How can an antibody grip a surface that mixes exposed hydrophobic groups with charges of both signs? Covering the first is favorable, but the second cost energy to strip of water unless they find suitable partners. Such a surface, made of helices and loops, is presented here by an IS110 family transposase from Lachnospiraceae, possibly just one domain of it.

Target sequence: MIIVGIDVAKDKHDCFITNTDGEVLFKSFSFTNKLDGFDELYQKIESVMEDSSKVKVGLEATGHYSYNLLGYLLDKGLPTYVINPLHTNLYRKSL

Starting antibody Fv: VH: QVQLVQSGAEVKKPGASVKVSCKASGYTFDDYLLHWVRQAPGQGLEWMGETILLSGYTTYNEKFKGKATMTRDTSTSTAYMELSSLRSEDTAVYYCTIADEDTFLLDYWGQGTLVTVSS VL: DIVMTQTPLSLSVTPGQPASISCRSSQSLVLSSGTSVLEWYLQKPGQSPKLLIYKASNRFSGVPDRFSGSGSGTDFTLKISRVEAEDVGVYYCFQRLRKPRTFGQGTKLEIK

Modelled complex:
């Protein structure tokens, strides 16, 4: 199982890719909020995935900047979850 | 500036093993994917597999699963490929080549290591 | 597996004349951006392969402008506008859209 975490922003997104044990597979990287950037992300995911059902993508976003990325990931058949940053921060503090 | 220097040629008998090394310099080792490519005498290029050097995560071409084992040692900036149970058809030049993790282009190649398997 | 088929497998060219090498993939190599994940490599005699063209049509740094790539999807072409002696070697197309990554059979270019 491959875990992809994405912090969504206006022009660029920050990303990390790990396995379920938390082992980092790629250093954190950025990609542009355009099809060229999305294709760069996909090539990194493809390099580590067995198939799309073995990937989970989490988008940490508050607003419309994630819409194009979400559509792209769903078109690639990648299971994708949208996470509210405020909700995530409260959860981390409770730990 | 980026350089890949491979270990020297090897002559082996059928059934033996060989371990080819690929030492990298002039770059941050963890920023790359390393591929192994083979070329049998008079033949074309064949992709064997790739390793993400940061994690050691390795994907094999199915054809070489069980034949090749790809590893790396980050402390020495060196990648390795071990071939087991050698047969005459394993005679080839074995290249290492690296790709920047952002472009994935195979823009740096080692000089190749000839492995000859003969009785 | 994506099969890469090159034609011709061998070329003999008079210096100063053009050369053209075809590569066909068994599946489309196009990403959502419209970019084809198709590269050309040259292996000169006794040397390691070197990158010439990426994304089907972009010349890699230091590659002479007499080399050009074209095509998209499944049909790709490498052209040399005027062949020089240093262009001798074997040309490979390569896809890395999907694993396993695959090369074409190679096209040997010779000077006649």
């Amino acid at each position: 199982m491959i875990i992809v975490g994405i912090d969504v922003a206006k022009d660029k997104h920050d990303c990390f890719i790990t396995n379920t044990d938390g082992e980092v597979l790629f250093k954190s990287f950025s990609f542009t909020n355009k099809l060229d950037g999305f294709d760069e992300l996909y090539q990194k995911i493809e390099s580590v995935m067995e198939d799309s059902s073995k990937v989970k993508v989490g988008l940490e976003a508050t607003g419309h900047y994630s819409y194009n990325l979400l559509g792209y990931l769903l078109d690639k058949g990648l299971p994708t979850y949208v996470i509210n940053p405020l909700h995530t921060n409260l959860y981390r503090k409770s730990l | 500036q980026v350089q890949l220097v491979q270990s020297g040629a090897e002559v082996k008998k059928p059934g033996a093993s060989v371990k080819v090394s690929c030492k990298a310099s002039g770059y941050t080792f963890d920023d790359y994917l390393l591929h192994w490519v083979r070329q049998a005498p008079g033949q074309g290029l064949e992709w064997m597999g790739e390793t993400i050097l940061l994690s050691g995560y390795t994907t094999y071409n199915e054809k070489f699963k069980g034949k090749a084992t790809m590893t790396r040692d980050t402390s020495t900036s060196t990648a390795y490929m071990e071939l087991s149970s050698l047969r005459s058809e394993d005679t080839a030049v074995y290249y290492c080549t690296i790709a920047d993790e952002d472009t994935f282009l195979l823009d740096y190649w080692g000089q190749g290591t000839l492995v000859t398997v003969s009785s | 597996d994506i099969v890469m088929t090159q034609t011709p497998l061998s070329l003999s060219v008079t210096p100063g004349q053009p050369a053209s090498i075809s590569c066909r993939s068994s599946q489309s190599l196009v990403l959502s951006s419209g970019t084809s994940v198709l590269e050309w490599y040259l292996q000169k005699p006794g040397q390691s392969p070197k990158l010439l063209i990426y994304k089907a049509s972009n010349r890699f740094s230091g590659v002479p402008d007499r080399f050009s790539g074209s095509g998209s999807g499944t049909d790709f072409t490498l052209k040399i506008s005027r062949v020089e002696a240093e262009d001798v070697g074997v040309y490979y197309c390569f896809q890395r859209l999907r694993k396993p990554r695959t090369f074409g059979q190679g096209t040997k270019l010779e000077i006649k």

All structures and outcomes below come from a predictive model, and real binding may differ. Binder residues carry H: or L: for the heavy or light chain, target residues have no prefix, and numbering is sequential along each chain. Each variant is built on the best design so far, called the template, and compared with it.

At the start, the heavy chain covers L25, F26 and V48 and forms salt bridges with K27 and K44. The light chain meets the helical stretch from L35 to S47, including the acidic D39 and E46.

What does H:D102→S do in CDR-H3? Predicted binding is essentially unchanged, and the template stays. The aspartate forms a salt bridge with K44, whereas serine only grazes that lysine. The ion pair seems to be worth little, perhaps because water competes well for both charges.

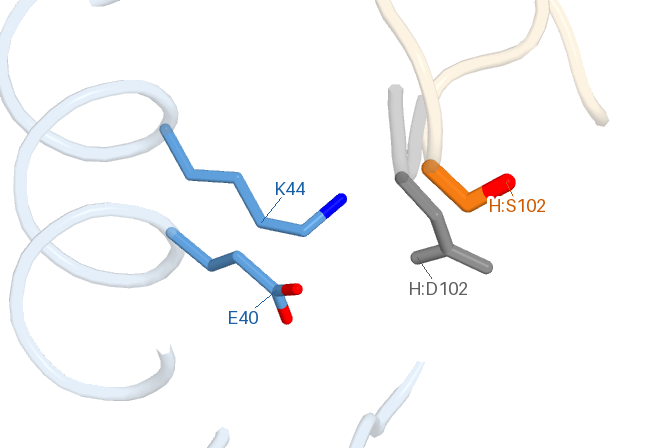
H:D102→S near E40 and K44, with the old side chain in gray, the new one in orange and target residues in blue. The close-ups each come from a single predicted structure, whose polar contacts are dashed; the discussion ignores those that don't recur across predictions.

How does H:L33→Y/H:D102→T compare? It is predicted to strengthen binding and becomes the template. In CDR-H1, leucine scarcely reaches F26 and S47, but tyrosine packs against both and hydrogen-bonds to S47. Threonine gives up the K44 salt bridge, while H:F104 gains contact with E40. A ring tipped with a hydroxyl suits neighboring aromatic and polar residues, so tyrosine is the likelier contributor, although neither mutation is tested alone.

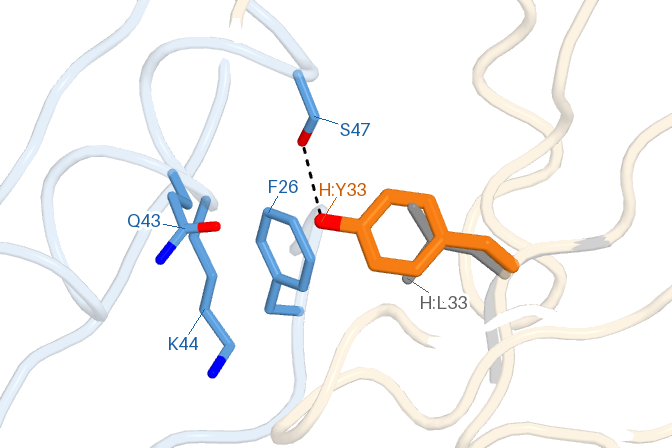
H:L33→Y with target residues F26, Q43, K44 and S47.

What follows from L:T35→V in CDR-L1? The score is about level, so threonine is kept. Neither side chain has a steady target contact, which probably makes the hydroxyl unimportant here. Elsewhere, hydrogen bonds appear from H:S55 to the L25 backbone and from L:S32 to K76, and L:S33 loses its packing on D36, with no evident net effect.

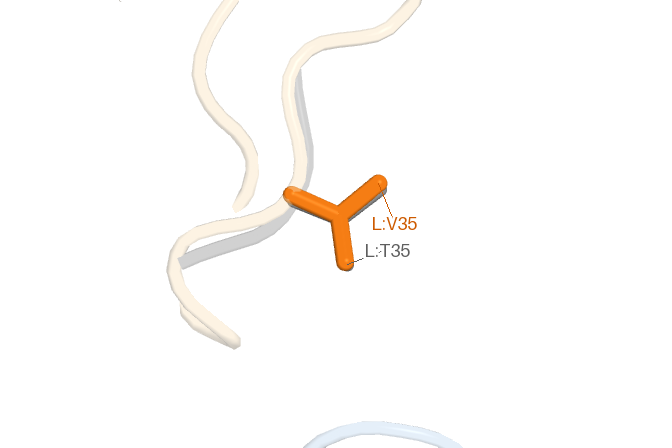
L:T35→V, with no target residue close enough to be drawn.

How does H:Y33→S/H:S55→N/L:S32→T fare? The modelled interaction gets weaker, and the variant is dropped. Serine at H:33 loses the tyrosine's hold on F26 and S47. In CDR-H2, asparagine keeps contact with L25, adds E23 and hydrogen-bonds to the V24 backbone. Threonine at L:32 stays against Y72 but trades a backbone hydrogen bond to D39 for a bond to K76. The new contacts plausibly fail to repay the missing ring, though the three effects cannot be separated.

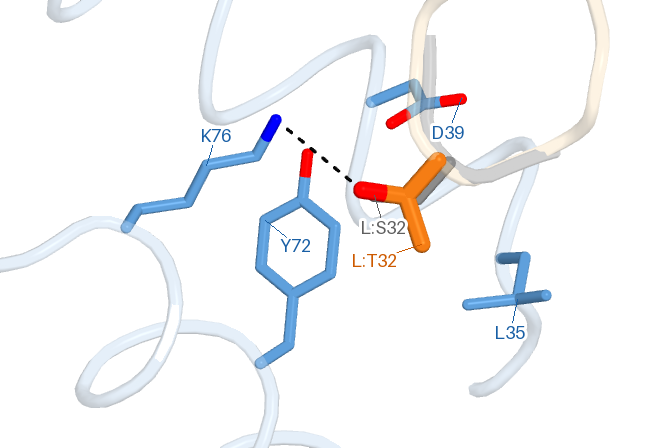
L:S32→T with target residues L35, D39, Y72 and K76.

What happens with H:D31→H/L:L31→R? This pair is predicted to impair binding severely and is discarded. Histidine loses the CDR-H1 salt bridge to K27, although H:D30 takes it over. In CDR-L1, leucine packs against D39 and Q43, while arginine keeps D39, bonding to its backbone, and lets go of Q43. H:F104 also leaves E40. The arginine forms no salt bridge despite the nearby acids, so it may bring a poorly compensated charge to a place suited to nonpolar packing.

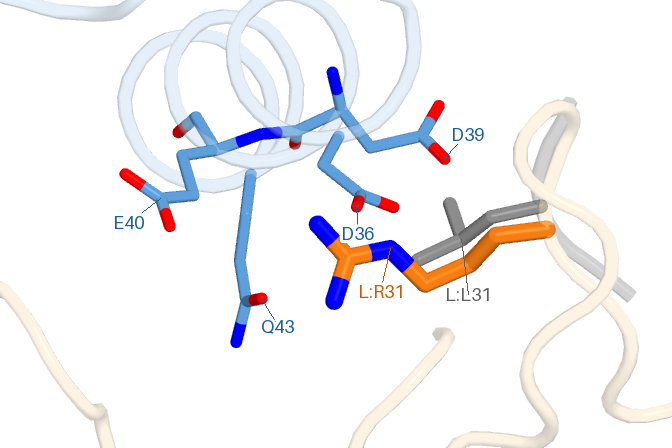
L:L31→R with target residues D36, D39, E40 and Q43.

What is the effect of H:E50→Y in CDR-H2? The variant is superior by the score and takes over as template. Glutamate hardly touches S47, whereas tyrosine packs against it and hydrogen-bonds to its backbone. This single mutation succeeds even though H:F104 loses contact with E40. A likely reason is that a neutral hydrogen-bond donor complements the backbone better than a carboxylate does.

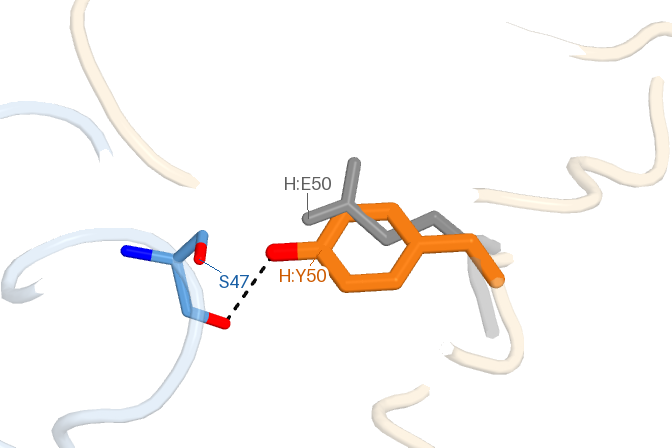
H:E50→Y with target residue S47.

How does the exchange L:R101→K in CDR-L3 turn out? It is predicted to weaken binding, so arginine remains. Both residues form a salt bridge with E46, and the contacts alone do not explain the difference. Arginine's flat guanidinium group may engage the carboxylate with better geometry than lysine's amine.

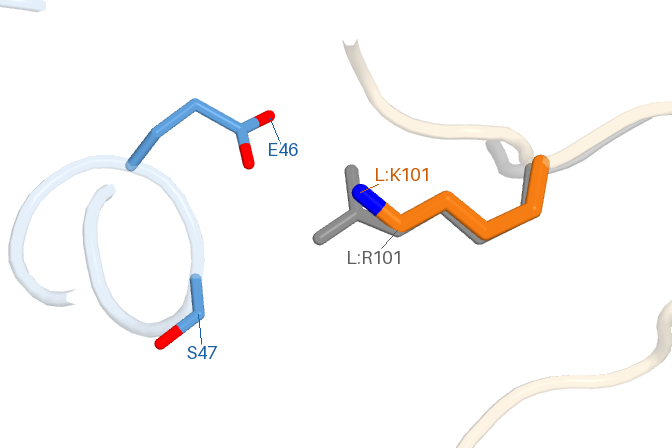
L:R101→K with target residues E46 and S47.

What comes of L:S32→R/L:K99→H? The modelled interaction gets much weaker, and the template is retained. Arginine preserves the serine's contacts with D39 and Y72 and adds a salt bridge to D75. In CDR-L3, however, lysine packs against E46 and S47 and bonds to the backbones of E46, S47 and M49, while histidine keeps only its own backbone bond to E46. Carbonyls at the end of a helix welcome a positive group, so losing the lysine is the more probable cause, though arginine may share the cost.

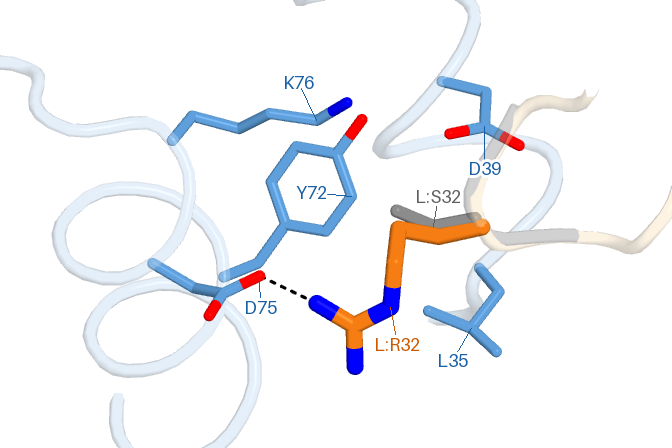
L:S32→R with target residues L35, D39, Y72, D75 and K76.

Where does H:Y50→E/L:R96→N stand? It is inferior by the score and is set aside. Returning to glutamate removes the packing and backbone hydrogen bond at S47, undoing a mutation that helps on its own. In CDR-L3, the shorter asparagine loses the arginine's hydrogen bond to Q43. That may add to the penalty, but its share is unknown.

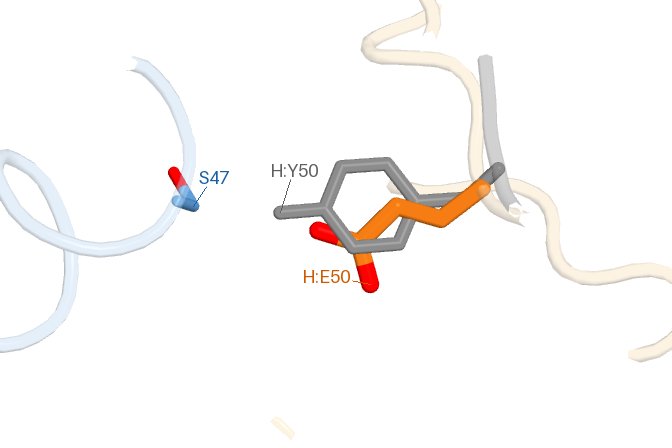
H:Y50→E with target residue S47.

What does the model make of H:Y33→T/H:Y57→I/L:R98→H? The variant is far inferior by the score and goes no further. The model cannot place it reliably on the target, so its contacts are unknown. In the template, H:Y33 holds F26 and S47, H:Y57 packs against V48 and bonds to its backbone, and L:R98 merely brushes E46. Replacing both tyrosines with shorter, branched residues could remove much of the support on this patch.

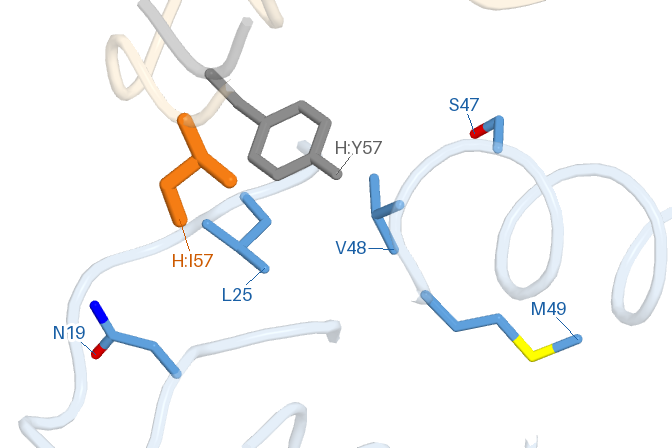
H:Y57→I with target residues N19, L25, S47, V48 and M49.

How much does L:L97→V in CDR-L3 matter? Predicted binding hardly moves, and leucine stays. Both side chains make only glancing contact with E46, so shortening this one presumably takes little from the interface.

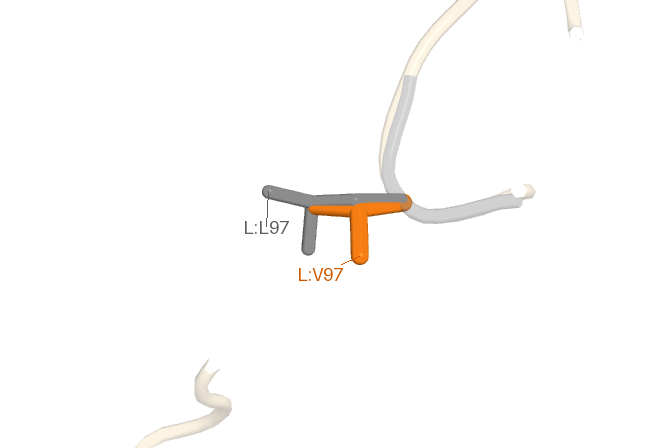
L:L97→V, with no target residue near enough to be drawn.

What results from H:E101→Y/H:T102→R/L:R98→K? The modelled interaction gets stronger, making this the new template. Glutamate at H:101 in CDR-H3 packs against F26. Tyrosine does so too, while also lying against K44 and bonding to it through its own backbone. H:102 remains marginal to E40 and K44, as L:98 does to E46. The visible gain is at H:101, but the variant is also more positive, which could suit the acidic helix, and no one mutation can take the credit.

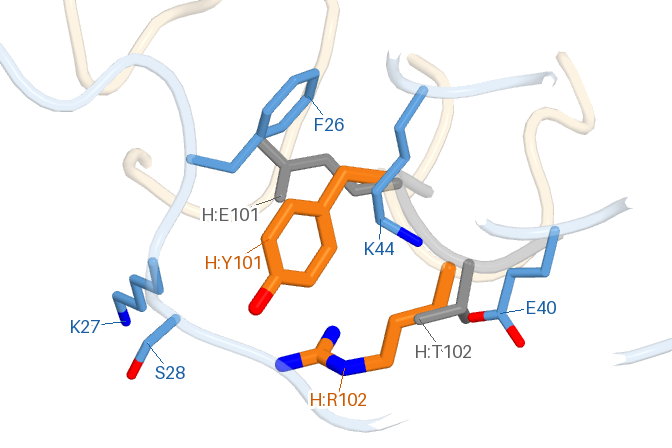
H:E101→Y/H:T102→R with target residues F26, K27, S28, E40 and K44.

What about L:S32→E/L:K98→L? The combination is predicted to impair binding and is not adopted. Glutamate keeps the contacts with D39 and Y72 and gains a salt bridge to K76, while leucine, like lysine, barely reaches E46. The contacts do not account for the decline. Both mutations make the binder more negative near target acids, which is one possible explanation.

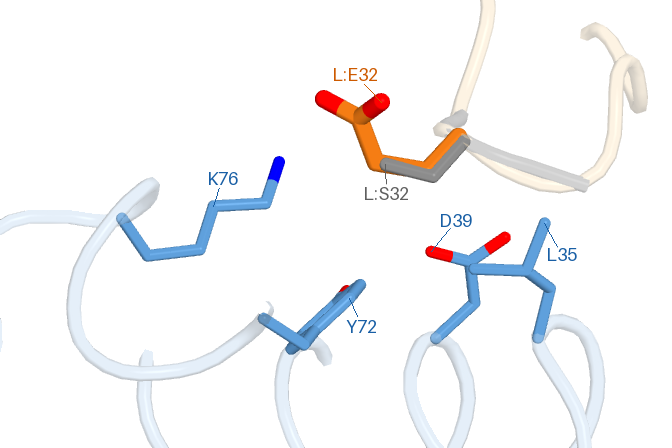
L:S32→E with target residues L35, D39, Y72 and K76.

How does H:D30→W/H:I52→H/L:S32→I perform? It is far inferior by the score, and the template stands. No trustworthy bound arrangement emerges. In the template, H:D30 is at the fringe of K27, H:I52 in CDR-H2 packs against F26, and L:S32 meets D39 and Y72. A polar ring replacing isoleucine, or added bulk at either other position, could disturb the fit, but the cause is unresolved.

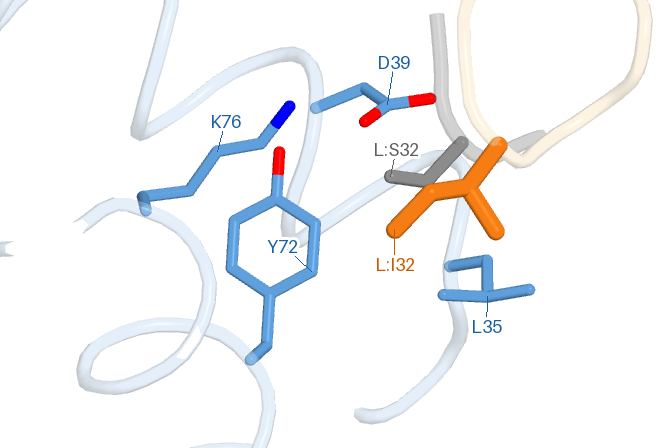
L:S32→I, laid onto the earlier design's pose, with target residues L35, D39, Y72 and K76.

What does H:Y101→Q change? The modelled interaction is about as strong as before, and tyrosine is retained. Glutamine keeps the packing on F26 and the backbone hydrogen bond to K44, losing only the packing against that lysine. The aromatic ring therefore seems dispensable, and any benefit over glutamate may come from the backbone bond or the removal of negative charge.

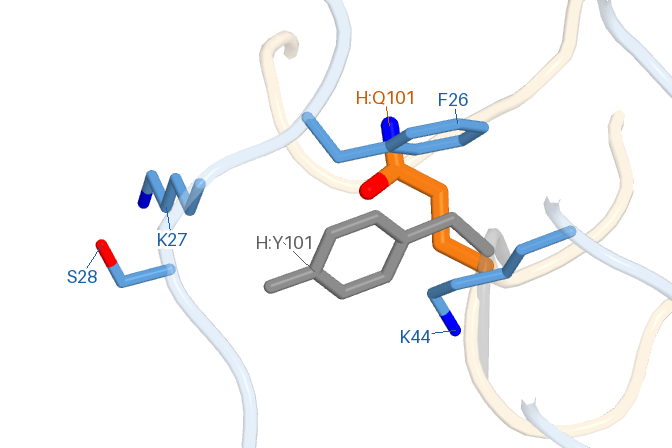
H:Y101→Q with target residues F26, K27, S28 and K44.

The best design overall carries H:L33→Y/H:E50→Y/H:E101→Y/H:D102→R/L:R98→K relative to the start. It is far superior by the score, and its interface is predicted with confidence.

Final sequence: VH: QVQLVQSGAEVKKPGASVKVSCKASGYTFDDYYLHWVRQAPGQGLEWMGYTILLSGYTTYNEKFKGKATMTRDTSTSTAYMELSSLRSEDTAVYYCTIADYRTFLLDYWGQGTLVTVSS VL: DIVMTQTPLSLSVTPGQPASISCRSSQSLVLSSGTSVLEWYLQKPGQSPKLLIYKASNRFSGVPDRFSGSGSGTDFTLKISRVEAEDVGVYYCFQRLKKPRTFGQGTKLEIK

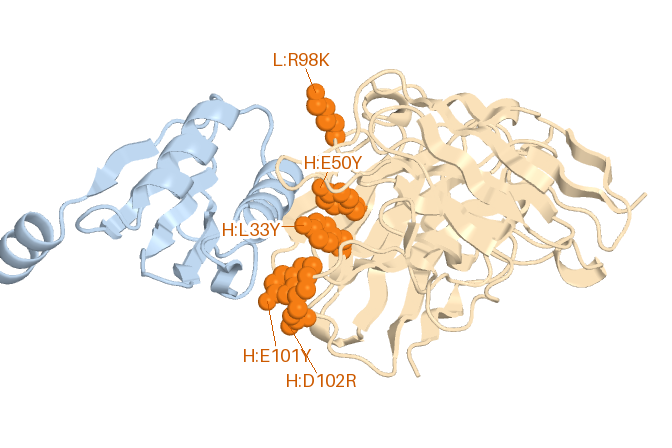
The whole final complex, with the target in pale blue, the binder in pale orange and side chains that differ from the start as orange spheres.

For this target, the predictions favor tyrosines at H:33, H:50 and H:57, combining packing with hydrogen bonds around F26, S47 and V48. The clearest evidence is at H:50. They favor arginine over lysine at L:101 opposite E46 and, less directly, lysine at L:99 for the backbone from E46 to M49. The preferred design also keeps nonpolar packing from H:I52, H:L54, H:F104 and L:L31, an acid at H:31 facing K27, L:R96 at Q43, and small serines at L:32 and L:33 beside D39. Either tyrosine or glutamine serves at H:101, while H:102, L:35 and L:97 tolerate some change.

The predictions discourage an acid at H:50, shrinking the tyrosines around S47 and V48, and larger residues at L:32, although the last two are tested only in combinations. They also give little reason to chase peripheral salt bridges: the one to K44 is expendable, and new ones to D75 or K76 do not rescue the variants that carry them.